Student: How does a nanobody grip a helical surface where charged side chains sit among hydrophobic ones? Our target is a DUF86 domain-containing protein from Gammaproteobacteria.

Target: MPKTSFRKNSDSPLSRLEQNGMLHALQVLIENAIGKSKQLLKANNEVVPVSAYDAFDSLVGLGLIEPAELGQWDAVIGLRNRIVHEYMNIDMELVMNIVSQKQYTFITDFLCKPITL

Starting nanobody: EVQLLESGGGEVQPGGSLRLSCAASGFTLDKSVMSWYRQAPGKQREWVSTIARSGSTYYAESVKGRFTISRDNAKNTLYLQMSSLRAEDTAVYYCAKYATDINGRTVSLPGVYWGQGTLVTVKP

Structure prediction before any mutation:
């Protein structure tokens, strides 16, 4: 990962440990959202699919997330899959932008909503 | 490389119909959530319709019953059939694919691949 991209997005370069910690935190955040989607389906007596993509599609069908949000969830699941399977190729500029610009708030908002019908 | 090319826009009378096409390349269309958006002059881009990976379809309230999203997986092409068109439907229409990167580098979450857009003008 080039060091120069971090200097554009922060006051100082992040260490490798800090970068890995941010990747892990983002992965865990997304995995918690996937887990909640499956809990919501279970609570609604729905089949819990193996695929996270199918889980969020089902939530839209139940009216539990907005249809306009489905593309965001598709992208977030795709990011998690890349972190898990291709971490050596993750663009840290993306990760820095997500954290610095709080682009994860739609995920944390979803996680903080109570499980209600 | 992901590319989206919209076509089928034009000028139409109120109550008329148009079919928009979005030719996709660089990915398999049914392996993605695909959407149509539109942007009227002086306004922000707004969501119109989505087709899920499963084929389920969703619509903004302003277009329900008048617009139909569909896809032809053999032609890798997304469609928006528009009917009962109104003056307020005048906009540039864009197809969209969500991704975490663009051309191998991601610039924001969520990343969106946009087409160039196709203009729909409904005469007053």
């Amino acid at each position: 990962m080039p060091k120069t991209s971090f200097r554009k997005n922060s006051d100082s370069p992040l260490s490798r440990l800090e970068q890995n910690g941010m990747l892990h935190a983002l992965q865990v955040l997304i995995e918690n959202a996937i887990g909640k989607s499956k809990q919501l389906l279970k609570a609604n007596n729905e089949v819990v699919p193996v695929s996270a993509y199918d889980a969020f599609d089902s939530l839209v069908g139940l009216g539990l997330i907005e249809p306009a949000e489905l593309g965001q969830w598709d992208a977030v699941i795709g990011l998690r899959n890349r972190i898990v399977h291709e971490y050596m190729n993750i663009d840290m500029e993306l990760v820095m932008n997500i954290v610095s610009q709080k682009q994860y708030t739609f995920i944390t908002d979803f996680l903080c909503k109570p499980i209600t019908l | 490389e992901v590319q989206l090319l919209e076509s089928g826009g034009g000028e139409v009378q109120p109550g008329g119909s148009l079919r928009l096409s979005c030719a996709a390349s660089g990915f398999t269309l049914d392996k993605s959530v695909m959407s149509w958006y539109r942007q009227a002059p002086g306004k922000q881009r707004e969501w119109v319709s989505t087709i899920a990976r499963s084929g389920s379809t969703y619509y903004a309230e302003s277009v329900k019953g008048r617009f139909t999203i569909s896809r032809d997986n053999a032609k890798n092409t997304l469609y928006l059939q528009m009917s009962s068109l109104r003056a307020e439907d005048t906009a540039v229409y864009y197809c969209a694919k969500y991704a975490t990167d663009i051309n191998g580098r991601t610039v924001s979450l969520p990343g969106v691949y946009w087409g160039q857009g196709t203009l729909v003008t409904v005469k007053p």

Tutor: The structures are modelled, so read every effect on binding as a prediction. Numbering runs sequentially along each chain. Mutated residues are the nanobody's, and the partners they touch are the target's.

Student: What about threonine in place of Pro110, which rests against Gln72 from CDR3?

Tutor: Predicted binding is stronger, making this variant the incumbent, the design we build on. Thr110 meets Gln103, and the pose shifts so that binder Thr106 hydrogen-bonds to the Ala75 backbone. Removing proline may let the loop resettle.

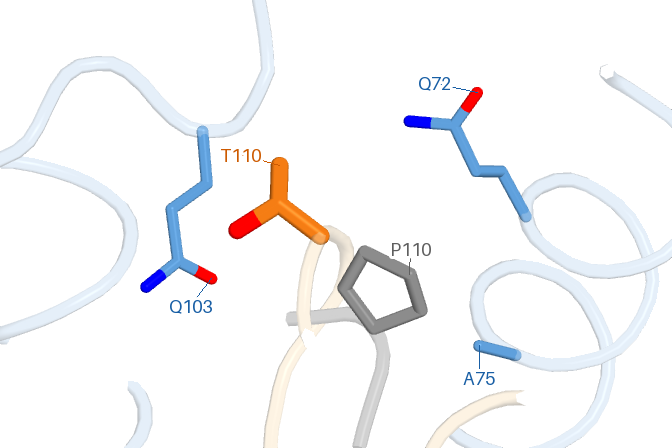
Threonine (orange) in place of Pro110 (gray), with target Gln72, Ala75 and Gln103 in blue. In every panel, a dashed line is a polar contact in that particular model; the discussion ignores those that don't recur across predictions.

Student: Take aspartate in place of both Tyr58 and Thr106, and glycine in place of Ser108. Tyr58, in CDR2, covers Val60 and Pro67, Thr106 holds Ala75 and Leu79, and Ser108 makes little contact.

Tutor: Predicted binding is far weaker. In a shifted pose, Asp58 keeps only Pro67 and Asp106 has no stable partner. Carboxylates probably suit these nonpolar patches poorly.

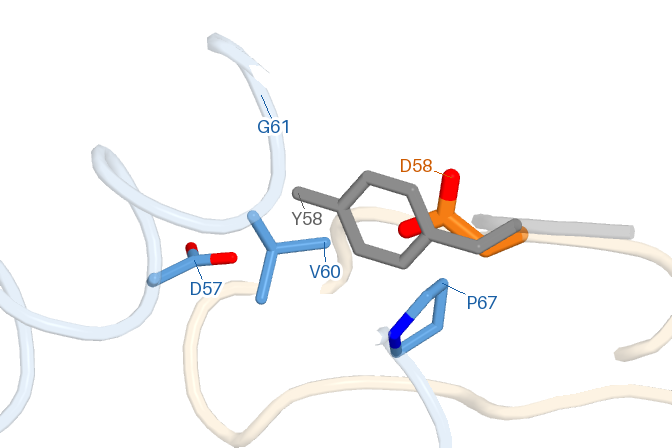
Aspartate in place of Tyr58, near target Val60 and Pro67.

Student: And tryptophan in place of Tyr58, with arginine in place of Val33, CDR1's contact with Leu70, Gly71 and Asp74?

Tutor: Much weaker predicted binding. No reliable pose emerges, so crowding is only a guess.

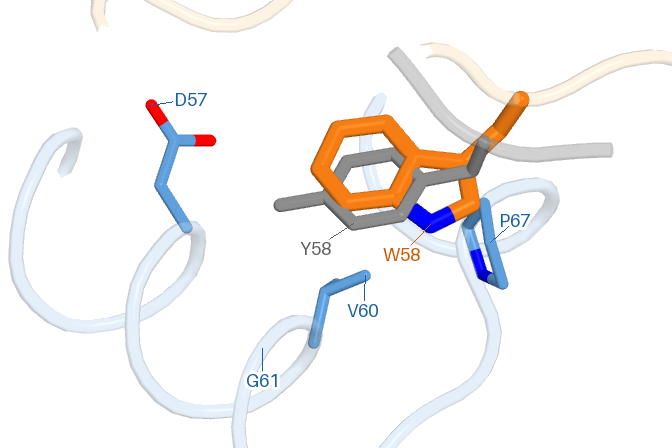
Tryptophan in place of Tyr58, with target Val60 and Pro67.

Student: In CDR3, what about tyrosine in place of Arg105, which lies against Arg82, and proline in place of Thr106, on Ala75 and Leu79?

Tutor: This becomes the incumbent, with stronger predicted binding. Tyr105 lies against Arg82 and Glu86. Pro106 covers Ala75, Gly78 and Leu79, its backbone hydrogen-bonding to Arg82. Relieved charge repulsion and a stiffer loop could both contribute.

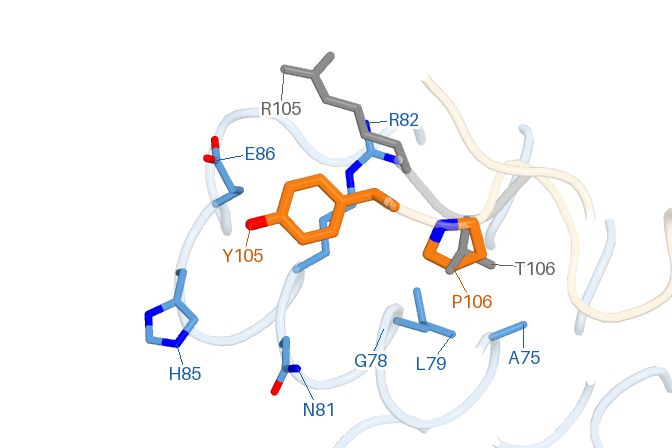
Tyrosine in place of Arg105 and proline in place of Thr106, near target Leu79, Arg82 and Glu86.

Student: Consider leucine in place of Tyr98, valine in place of Tyr105 and threonine in place of Leu109. Tyr98 touches Gly71, Gln72 and Ala75, while Leu109 nestles among Ala75, Val76, Leu79 and Ile98.

Tutor: Predicted binding turns far weaker. Leu98 keeps only Gly71, and Val105 loses Glu86. Thr109 hydrogen-bonds to Gln103 but retains just Ile98 of that cluster. Lost packing is the likely cost.

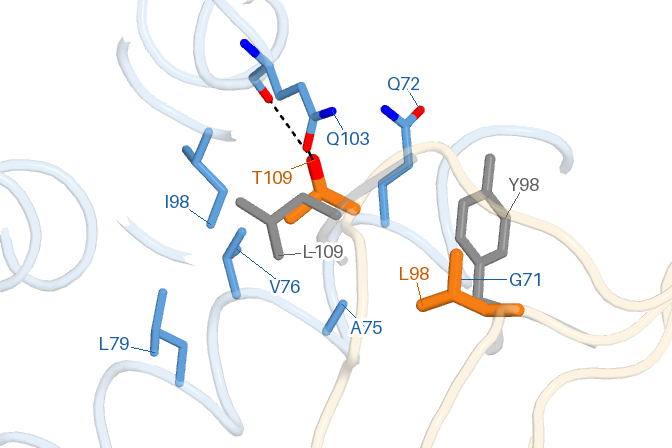
Threonine in place of Leu109 and leucine in place of Tyr98, near target Gly71, Val76 and Ile98.

Student: Isoleucine in place of Val107, which grazes Leu94?

Tutor: Predicted binding is essentially unchanged, so the incumbent stays. Isoleucine also only skims Leu94.

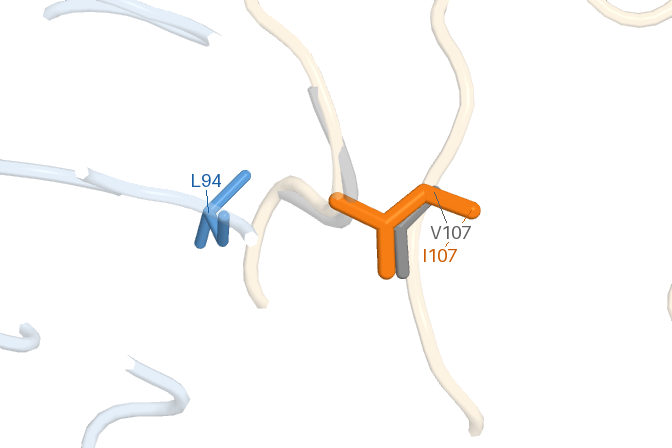
Isoleucine in place of Val107, beside target Leu94.

Student: Suppose we put histidine in place of Arg53, tryptophan in place of Pro106 and serine in place of Leu109. CDR2's Arg53 touches target Tyr53 and salt-bridges to Asp74; the others share Ala75 and Leu79.

Tutor: Binding is predicted to be much weaker. The salt bridge goes, the pose shifts, and Trp106 takes over Val76 and Ile98 while Ser109 keeps only a backbone bond to Gln103. Tryptophan apparently cannot offset the losses.

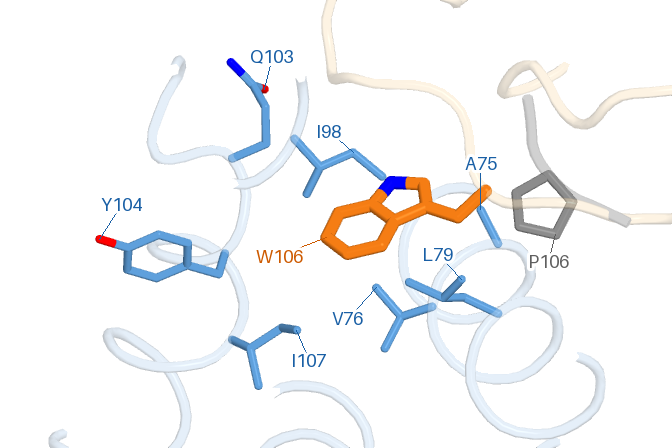
Tryptophan in place of Pro106, near target Val76, Ile98 and Ile107.

Student: How about tyrosine in place of Val33, glutamate in place of Thr50 and isoleucine in place of Thr110? The old residues respectively meet Leu70, Gly71 and Asp74, brush Pro67, and touch Gln103.

Tutor: That variant's predicted binding is far weaker. Ile110 keeps Gln103, but Tyr33 loses Asp74 and Glu50 presses on Pro67. Extra bulk, or charge against a nonpolar ring, may be responsible.

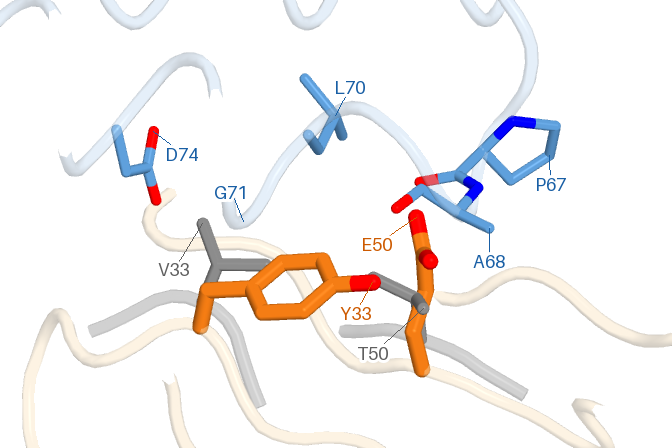
Tyrosine in place of Val33 and glutamate in place of Thr50, near target Pro67, Leu70 and Asp74.

Student: Now serine in place of both Thr50 and Ala52, with asparagine in place of Tyr98. The CDR2 pair hardly reach the target, while Tyr98 lies over Gly71, Gln72 and Ala75.

Tutor: Stronger predicted binding gives us a new incumbent. Asn98 hydrogen-bonds to Asp74 and the Gly71 backbone, Ser52 bonds to Asp57, and Ser50 stays peripheral. The added polar contacts plausibly help, though the mutations arrive together.

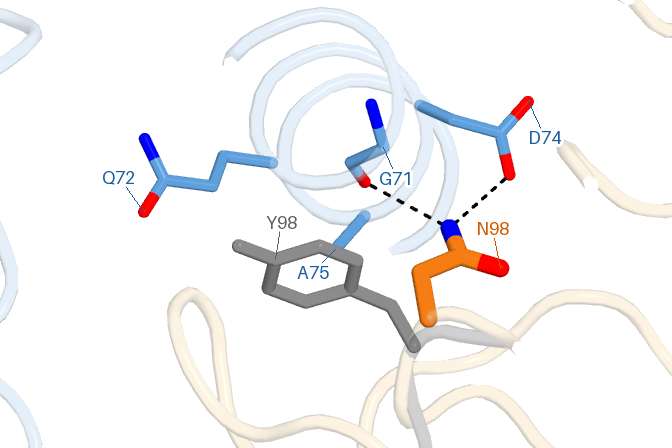
Asparagine in place of Tyr98, near target Gly71 and Asp74.

Student: Valine in place of Leu109, now against Ala75, Val76 and Ile98?

Tutor: Predicted binding is weaker. Valine gains Phe106 but loses Ala75 and the backbone bond to Gln103, suggesting that leucine's reach seats the loop better.

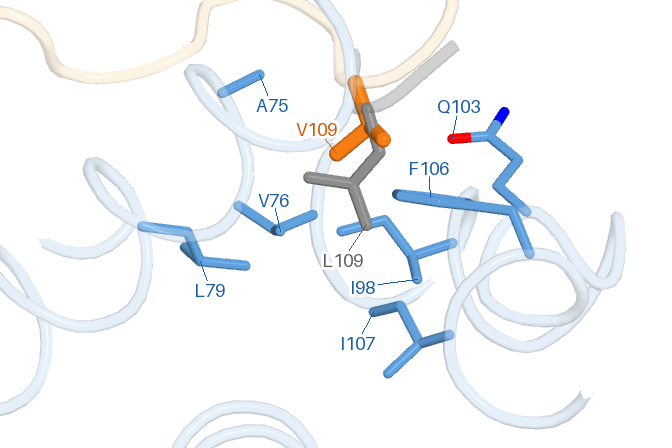
Valine in place of Leu109, near target Val76, Ile98 and Phe106.

Student: What if alanine returns in place of Ser52, which bonds to Asp57?

Tutor: Predicted binding holds level, and the incumbent keeps serine. The bond disappears, so the earlier gain probably owes more to Asn98 or Ser50.

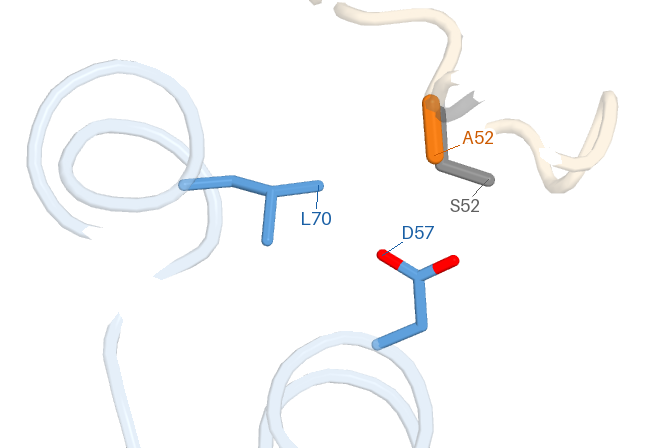
Alanine in place of Ser52, near target Asp57 and Leu70.

Student: And asparagine in place of Ser56, another CDR2 partner of Asp57, plus isoleucine in place of Val107, beside Leu94?

Tutor: There is no appreciable change in predicted binding, and neither is kept. Asn56 still bonds to Asp57. Binder Arg53 loses its salt bridge, which may therefore be dispensable.

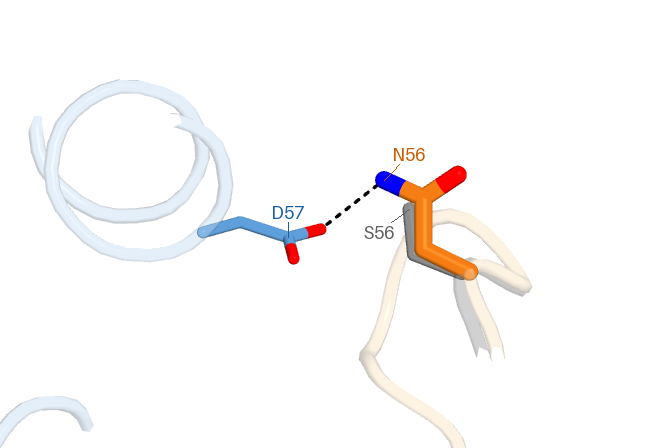
Asparagine in place of Ser56, beside target Asp57.

Student: Take lysine in place of Asn98, arginine in place of Tyr105 and glutamine in place of Val107. Asn98 bonds to Gly71 and Asp74, Tyr105 to Glu86, and Val107 grazes Leu94.

Tutor: Predicted binding comes out far weaker. Lys98 loses those hydrogen bonds, and Arg105 pairs with Glu86 but sits near positive Arg82. Either could hurt; Gln107 remains marginal.

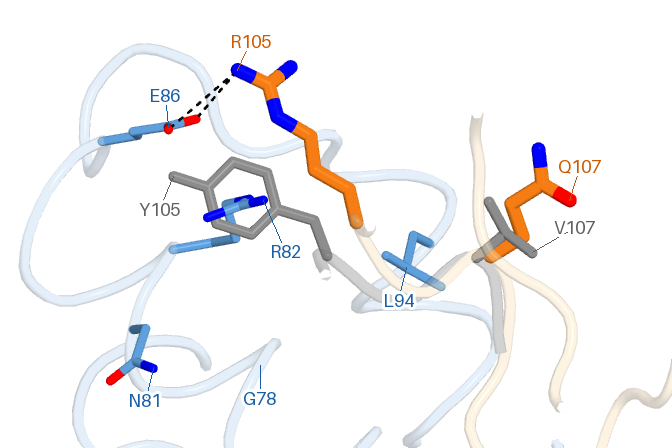
Arginine in place of Tyr105 and glutamine in place of Val107, near target Arg82, Glu86 and Leu94.

Student: Threonine in place of Ser56 and phenylalanine in place of Tyr58? Both old residues hydrogen-bond to Asp57.

Tutor: The incumbent stands, as predicted binding is about the same. Thr56 keeps its bond, and Phe58 rests on Asp57, Val60 and Leu70. The ring seems to matter more than its hydroxyl.

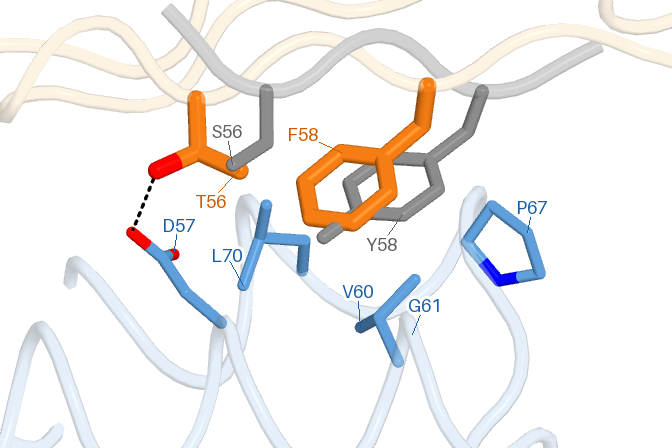
Phenylalanine in place of Tyr58 and threonine in place of Ser56, near target Asp57, Val60 and Leu70.

Student: What of phenylalanine in place of Arg53, glutamine in place of Tyr105 and valine in place of Pro106? Their respective partners include Asp74, Glu86 and Gly78.

Tutor: Weaker predicted binding follows. Those contacts vanish, and Gln105's new bonds to the Asn89 and Asp91 backbones apparently cannot compensate. No single mutation can be blamed.

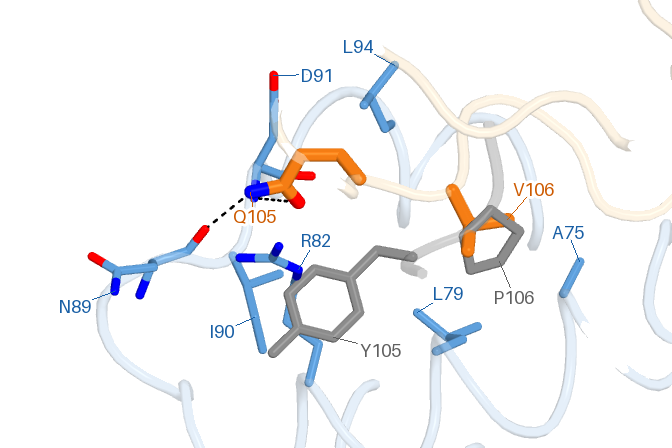
Glutamine in place of Tyr105 and valine in place of Pro106, with the old binder overlaid on the new pose, near target Leu79, Arg82 and Asp91.

Student: Which design is best overall?

Tutor: The one carrying Ser50, Ser52, Asn98, Tyr105, Pro106 and Thr110. Its predicted binding is far stronger than the starting nanobody's, and its interface is confidently modelled.

Final nanobody: EVQLLESGGGEVQPGGSLRLSCAASGFTLDKSVMSWYRQAPGKQREWVSSISRSGSTYYAESVKGRFTISRDNAKNTLYLQMSSLRAEDTAVYYCAKNATDINGYPVSLTGVYWGQGTLVTVKP

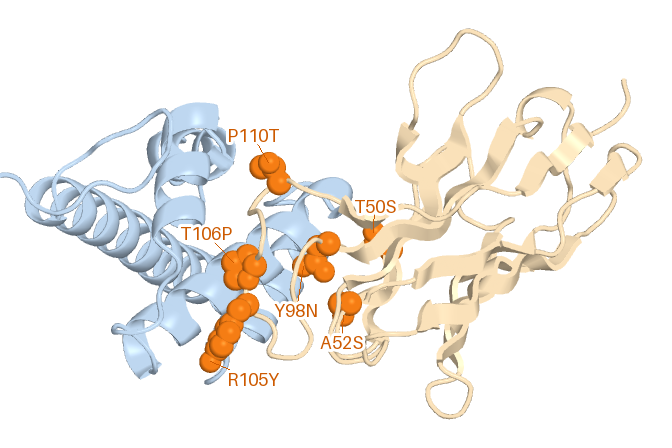
The final complex, with the target pale blue, the binder pale orange and changed side chains as orange spheres.

Student: So what does this target want?

Tutor: In CDR3, the predictions favor leucine at 109 against target Ala75, Val76 and Ile98, and threonine over proline at 110. Single mutations support both. Grouped mutations suggest proline at 106 over Gly78, tyrosine at 105 beside Arg82, and asparagine at 98 bonding to Asp74.

Elsewhere they favor compact valine at 33, a tyrosine or phenylalanine ring at 58 over Val60, and small polar CDR2 side chains around Asp57. Framework Trp47 touches target Pro67 and Ala68 but is untested. Binder positions 52, 56 and 107 tolerate modest changes. The predictions argue against shortening Leu109 and, less directly, against bulk at 33, carboxylates on nonpolar patches and positive charge beside target Arg82.